# Editing a minibinder against Pseudomonas adenylate kinase

The target is adenylate kinase from Pseudomonas: MTIFVAGIHGVGKTYLCEAFSGRTAIPHRSASALIKSQRERVDWGKDKLVSGIDENQQALATAVGRCLLENADLLLDGHFVLKDVNGSFVRLAPKVFTSLTITAVVLIENTPSVIASRLSERDGTAAAGNISEFLLAEREHSKLVSDILTCPLITLHAPSKAEFHDAVLPLFQRRT

The starting binder is: NEELEEYMEEFIITAQQIKFIEEKLEKRLKKGENEKAIKELLETLKDRFKRLGELYEAIIEALNQ

Every structure and binding effect described here is a computational prediction, not a measurement.

## 1. E6->Q/Y7->K/E9->R/R48->L

Binder E6 and E9 form salt bridges with target R41 and R66, respectively. Y7 grazes target K46, and R48 hydrogen-bonds to target Q58.

The edits are predicted to weaken binding greatly, so the starting binder remains the parent sequence, which changes only when a variant beats it. Both bridges and the hydrogen bond disappear. Removing acids and adding an arginine probably suits this positive patch poorly.

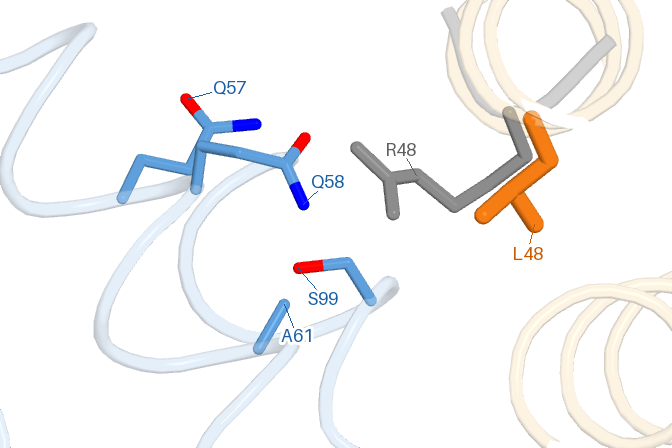
R48->L near target Q58 and S99, with the old side chain gray, the new one orange and target residues blue. The close-ups each come from a single predicted structure, whose polar contacts are dashed; the text counts only contacts that most of the models share.

## 2. Y7->W/T44->Q

Binder Y7 is peripheral, while T44 hydrogen-bonds to target T98 and rests against target T98 and S99.

By the model, this variant is far less likely to bind. No reliable pose emerges. Glutamine may be too long for the threonine's site, though the bulky tryptophan could also be responsible.

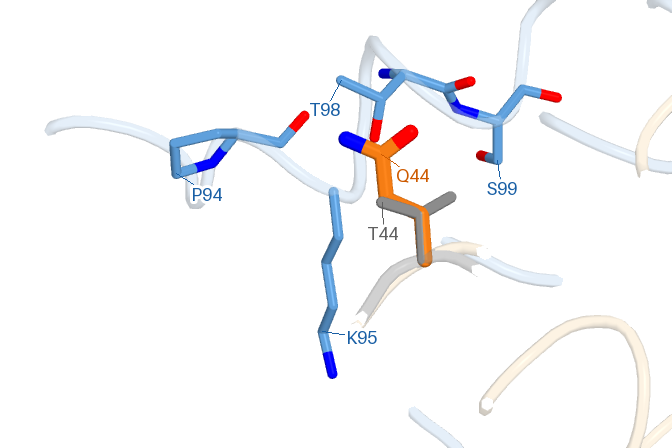
T44->Q overlaid on the parent pose, near target T98 and S99.

## 3. K31->R/R51->D

Binder K31 lies against target T150, and R51 forms a salt bridge with target D47.

The result is inferior by the score. R31 finds no lasting partner, D51 only brushes target Q58, and binder R48 loses its hydrogen bond. An acid is plausibly unwelcome so near target D47.

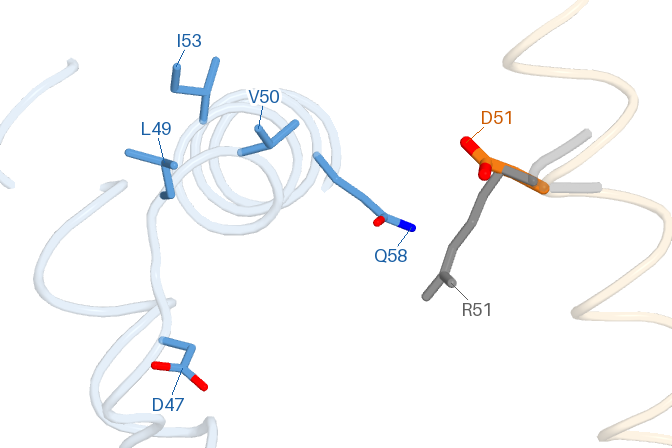
R51->D near target D47 and Q58.

## 4. I13->K/F20->Q

Binder I13 nestles against target G65, R66 and L69, while F20 covers target T101.

Predicted binding is much weaker, and the model cannot place the binder with confidence. Both edits make a hydrophobic contact residue polar, which probably sacrifices the benefit of burying it.

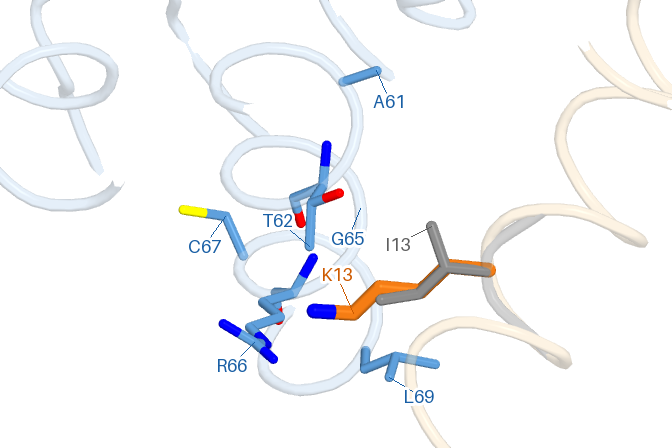
I13->K overlaid on the parent pose, near target G65, R66 and L69.

## 5. E40->F/E54->V

Binder E40 touches target P94 and I148, and E54 has no consistent partner.

The score is essentially unchanged, so neither edit is kept. F40 meets the same residues as the glutamate, and V54 just reaches target L49. Extra hydrophobicity here apparently adds little.

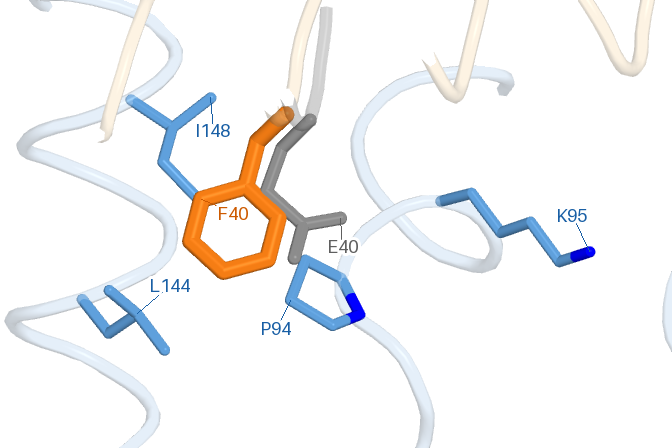
E40->F near target P94 and I148.

## 6. E6->D/F20->L/K24->F/R48->H

Binder E6 pairs with target R41, and F20 covers target T101. K24 hydrogen-bonds to the backbone of target L149, and R48 to target Q58.

This variant is predicted to bind far more weakly. D6 keeps the bridge, and the other new side chains all find packing partners, but both hydrogen bonds go. Packing may not replace those bonds, or leucine may be a poor substitute for the aromatic ring.

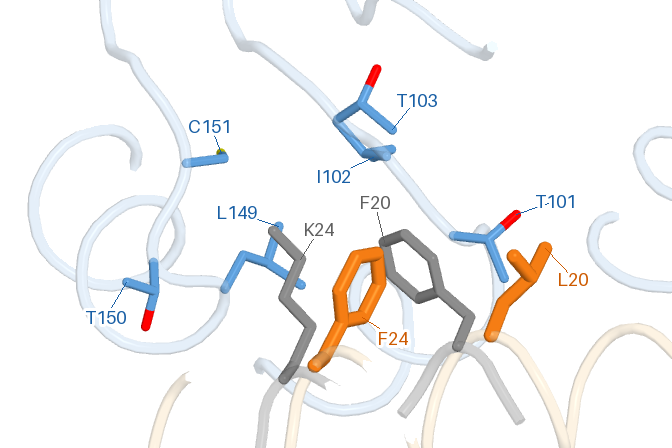
K24->F and F20->L near target T101 and L149.

## 7. E9->T/E54->K

Binder E9 bridges to target R66 and leans on target L69, while E54 makes no lasting contact.

The pair is predicted to strengthen binding and becomes part of the parent sequence. T9 only skims its neighbors, but binder E6 picks up target R66, and K54 settles against target L49. The gain may come from adding that contact while the arginine stays paired.

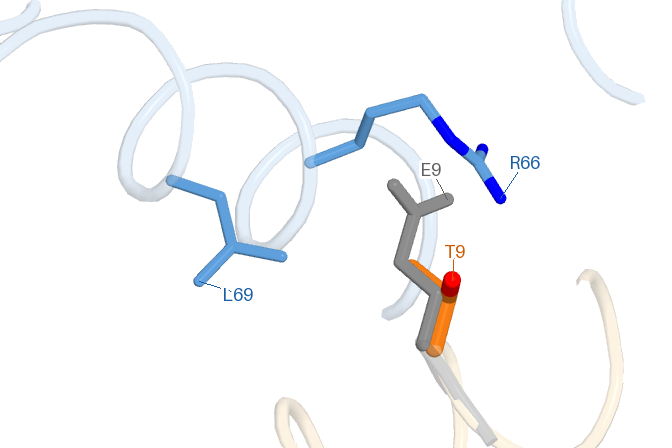
E9->T near target R66 and L69.

## 8. R28->Q/R48->Q

Binder R28 forms a salt bridge with target D147 and hydrogen-bonds to that residue's backbone and to target T150. R48 bonds to target Q58.

By the model, binding is about as likely as before, and the edits are dropped. Q28 bonds to the backbone of target D147 and I148, perhaps compensating, while Q48 hardly reaches target Q58. Neither arginine seems indispensable.

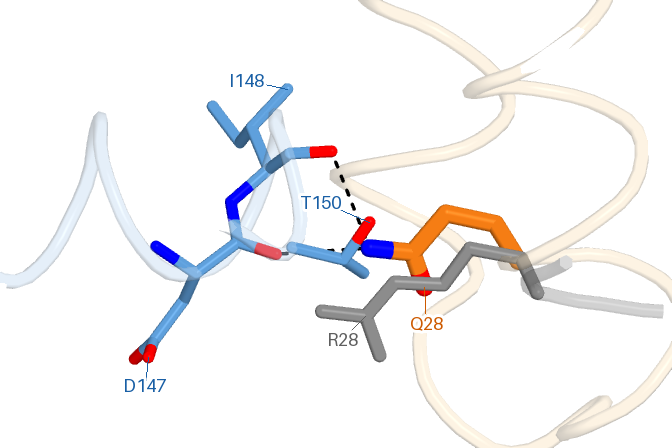
R28->Q near target D147, I148 and T150.

## 9. E10->S/I13->E/F20->L/E40->D

Binder E10 hydrogen-bonds to target T62, and I13 sits over target G65. F20 touches target T101, and E40 target P94 and I148.

The variant is far inferior by the score and has no dependable pose. Burying a charge at position 13 is a likely cost, although F20->L also appears in variant 6.

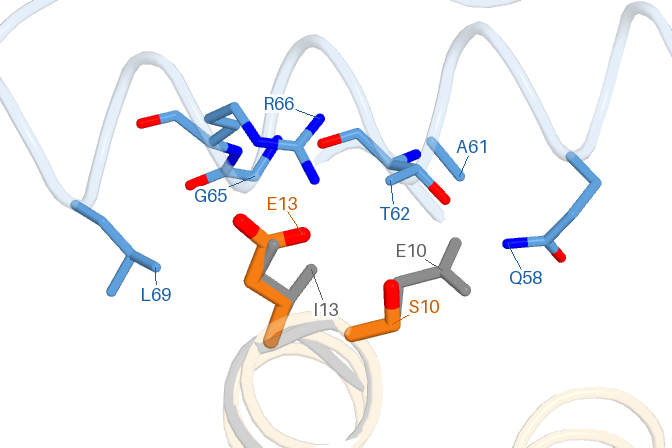
I13->E and E10->S overlaid on the parent pose, near target T62, G65 and R66.

## 10. T9->Q/F20->T/R28->I/R48->N

Binder T9 skims target R66 and L69, and F20 covers target T101. R28 bonds to target D147 and T150, and R48 to target Q58.

The model makes this combination much less likely to bind. Q9 gains a hydrogen bond to target R66, but I28 offers only packing and N48 disengages. Since variant 8 tolerates replacing both arginines, shrinking F20 is a reasonable suspect, even though T20 still touches target T101.

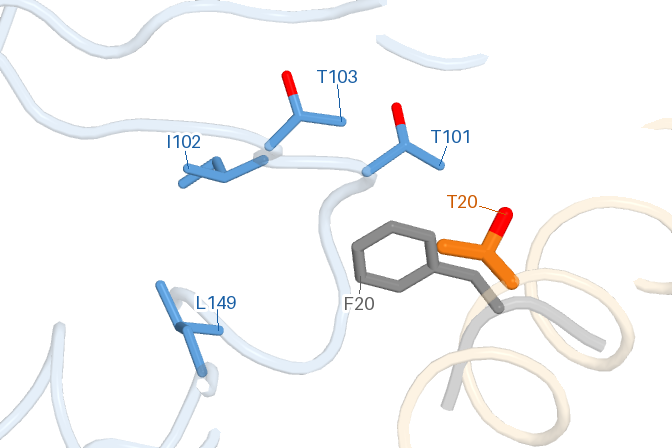
F20->T near target T101, I102 and L149.

## 11. K24->D/R28->K/E40->K/L55->K

Binder K24 and R28 bond to the backbone of target L149 and D147, respectively. E40 touches target P94 and I148, and L55 grazes target L49.

Predicted binding weakens sharply, leaving no trustworthy pose. Aspartate cannot donate a hydrogen bond as lysine does, which may matter, but the other charge changes cloud the cause.

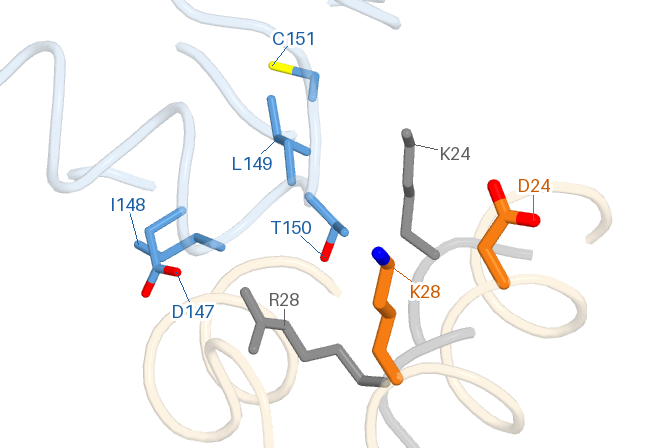
K24->D and R28->K overlaid on the parent pose, near target D147, L149 and T150.

## 12. E10->Q/L41->P

Binder E10 bonds to target T62, and L41 rests on target I148.

By the score, this variant is greatly inferior, and its placement is uncertain. Proline lacks the backbone NH that a helix needs, so it probably distorts the binder's second helix.

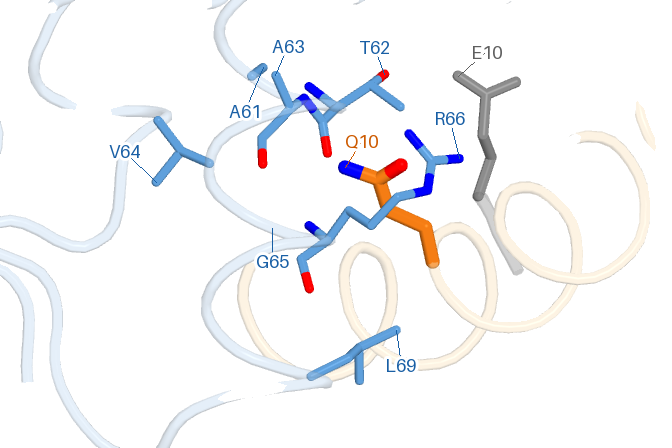
E10->Q overlaid on the parent pose, near target T62 and R66.

## 13. E10->R/T44->S/R48->Q/R51->Y

Binder E10, T44 and R48 hydrogen-bond to target T62, T98 and Q58, respectively. In this parent sequence, R51 bridges to target D47, bonds to the backbone of target L49 and touches target Q58.

Predicted binding holds about level, and the parent sequence stays. S44 keeps its hydrogen bond, Q48 meets target S99, and Y51 lies on target Q58. R10 pairs with target D47 but approaches the positive target R66, so gains and costs may cancel.

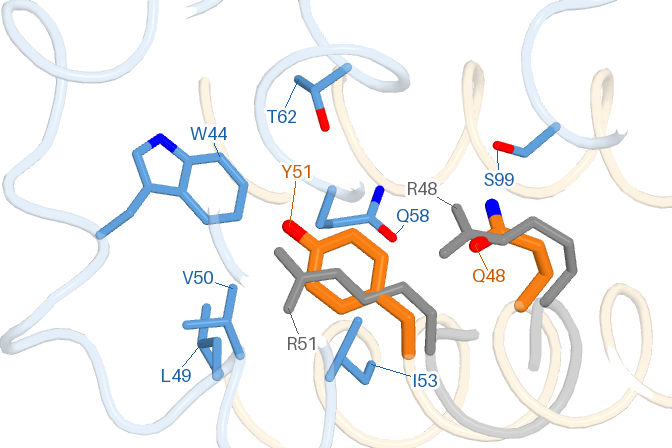
R51->Y and R48->Q near target L49, Q58 and S99.

## 14. K27->R/R51->M

Binder K27 rests on target T150, while R51 makes polar contacts with target D47 and the L49 backbone.

These edits are predicted to weaken binding. R27 makes only glancing contact, and M51 fits against target V50, I53 and Q58. That packing may not repay the lost polar bonds and the looser contact at position 27.

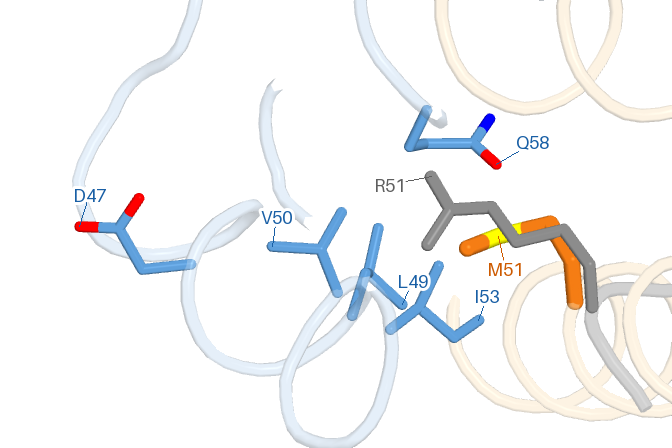
R51->M near target D47, V50, I53 and Q58.

## 15. I12->M/I13->K/F20->S/K27->A

Binder I12 brushes target L69, and I13 lies on target G65, R66 and L69. F20 and K27 contact target T101 and T150, respectively.

Binding is far less likely, by the model, and no convincing pose forms. As in variant 4, positions 13 and 20 both turn polar, suggesting that at least one needs to stay hydrophobic.

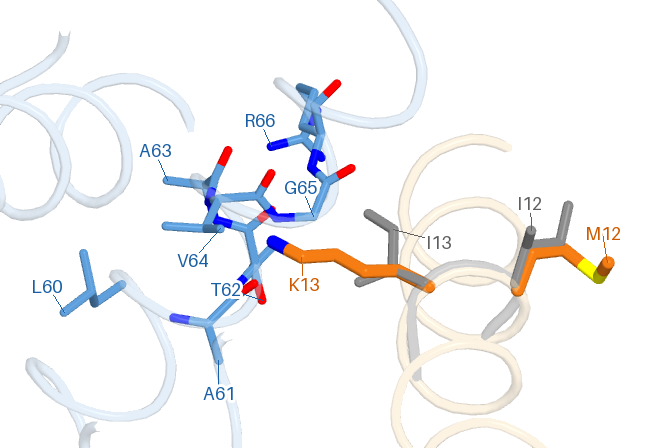
I13->K and I12->M overlaid on the parent pose, near target T62, G65 and R66.

## 16. Q17->R/F20->Q/N34->V/A37->K

Binder Q17 hydrogen-bonds to the backbone of target A61 and S99, and N34 to target D147. F20 touches target T101, and A37 target I148.

The variant is predicted to bind much more weakly, with no reliable pose to inspect. Long, charged side chains at 17 and 37 may crowd the interface, on top of the loss of F20.

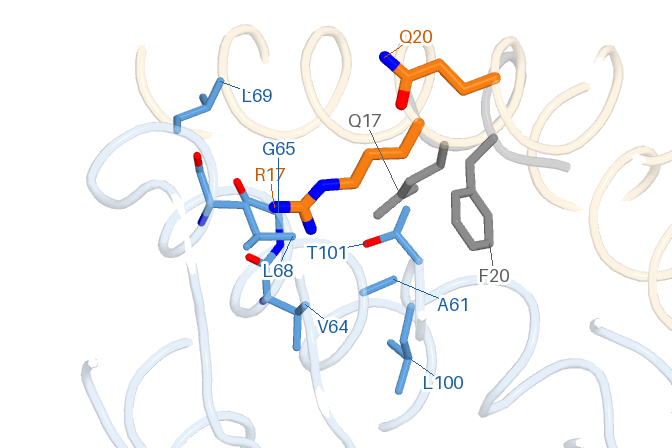
F20->Q and Q17->R overlaid on the parent pose, near target A61 and T101.

## 17. Q16->I/I21->N

Binder Q16 lightly touches target L69, as I21 does target T98.

This pair proves inferior by the score. I16 remains marginal, N21 gains a hydrogen bond to the backbone of target T98, and binder T44 loses contact with target S99. The new bond may not cover the cost of stripping water from asparagine, which is also a poor helix former.

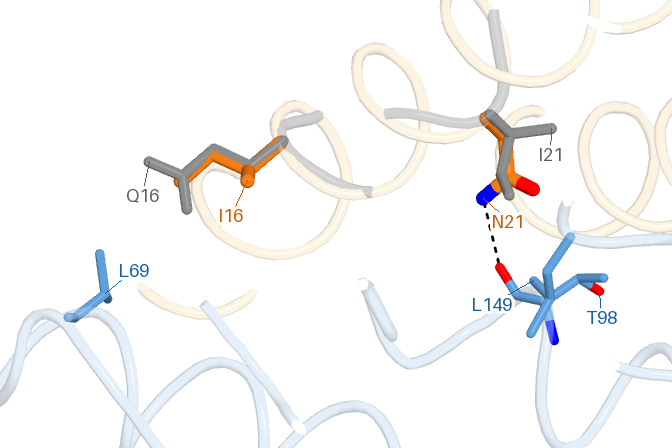
I21->N and Q16->I near target L69 and T98.

## 18. Q17->I/E22->A/T44->S/R51->Y

Binder Q17 bonds to the backbone of target A61 and S99, and E22 has no regular partner. T44 bonds to target T98, and R51 engages target D47, L49 and Q58.

This variant is predicted to bind more tightly and becomes the parent sequence. I17 rests on target S99, A22 stays free, and S44 keeps its bond. Y51 spreads across target L49, I53 and Q58, while binder K54 gains a hydrogen bond to the backbone of target S51.

Better nonpolar packing is a plausible reason. Variant 13 carries T44->S/R51->Y without a gain, so the accompanying edits appear to matter.

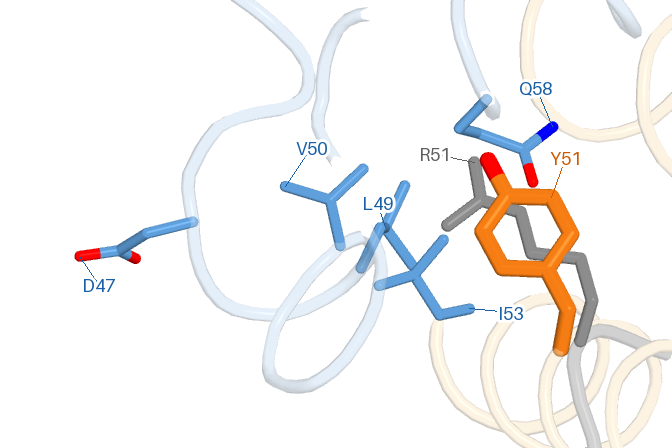
R51->Y near target L49, I53 and Q58.

## What the predictions favor

The best design overall is variant 18, which carries E9->T/Q17->I/E22->A/T44->S/R51->Y/E54->K relative to the start.

Its sequence is: NEELEEYMTEFIITAQIIKFIAEKLEKRLKKGENEKAIKELLESLKDRFKYLGKLYEAIIEALNQ

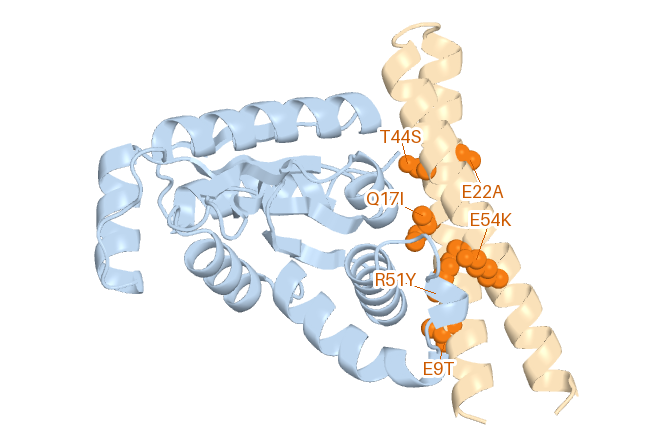
The final complex, with the target pale blue, the binder pale orange and side chains that differ from the start as orange spheres.

On the binder's first helix, the predictions favor a hydrophobic center: I13 against target G65, R66 and L69, I17 against target S99, and aromatic F20 against target T101, I102 and L149. Polar contacts flank it. Acidic E6 pairs with target R41 and R66, while hydrogen-bond donors at 24 and 28 reach the backbone of target L149 and D147.

On the second helix, they favor nonpolar A37 and L41 against target I148, and a small hydroxyl side chain at 44 for target T98. The best design adds tyrosine at 51 and lysine at 54 around target L49. Position 48 tolerates glutamine as well as arginine.

The predictions argue against a charge at 13, replacing F20, acids at 24 or 51, proline within a helix, and stripping the acids that face the target's arginines. Every variant combines edits, so each of these preferences is an inference.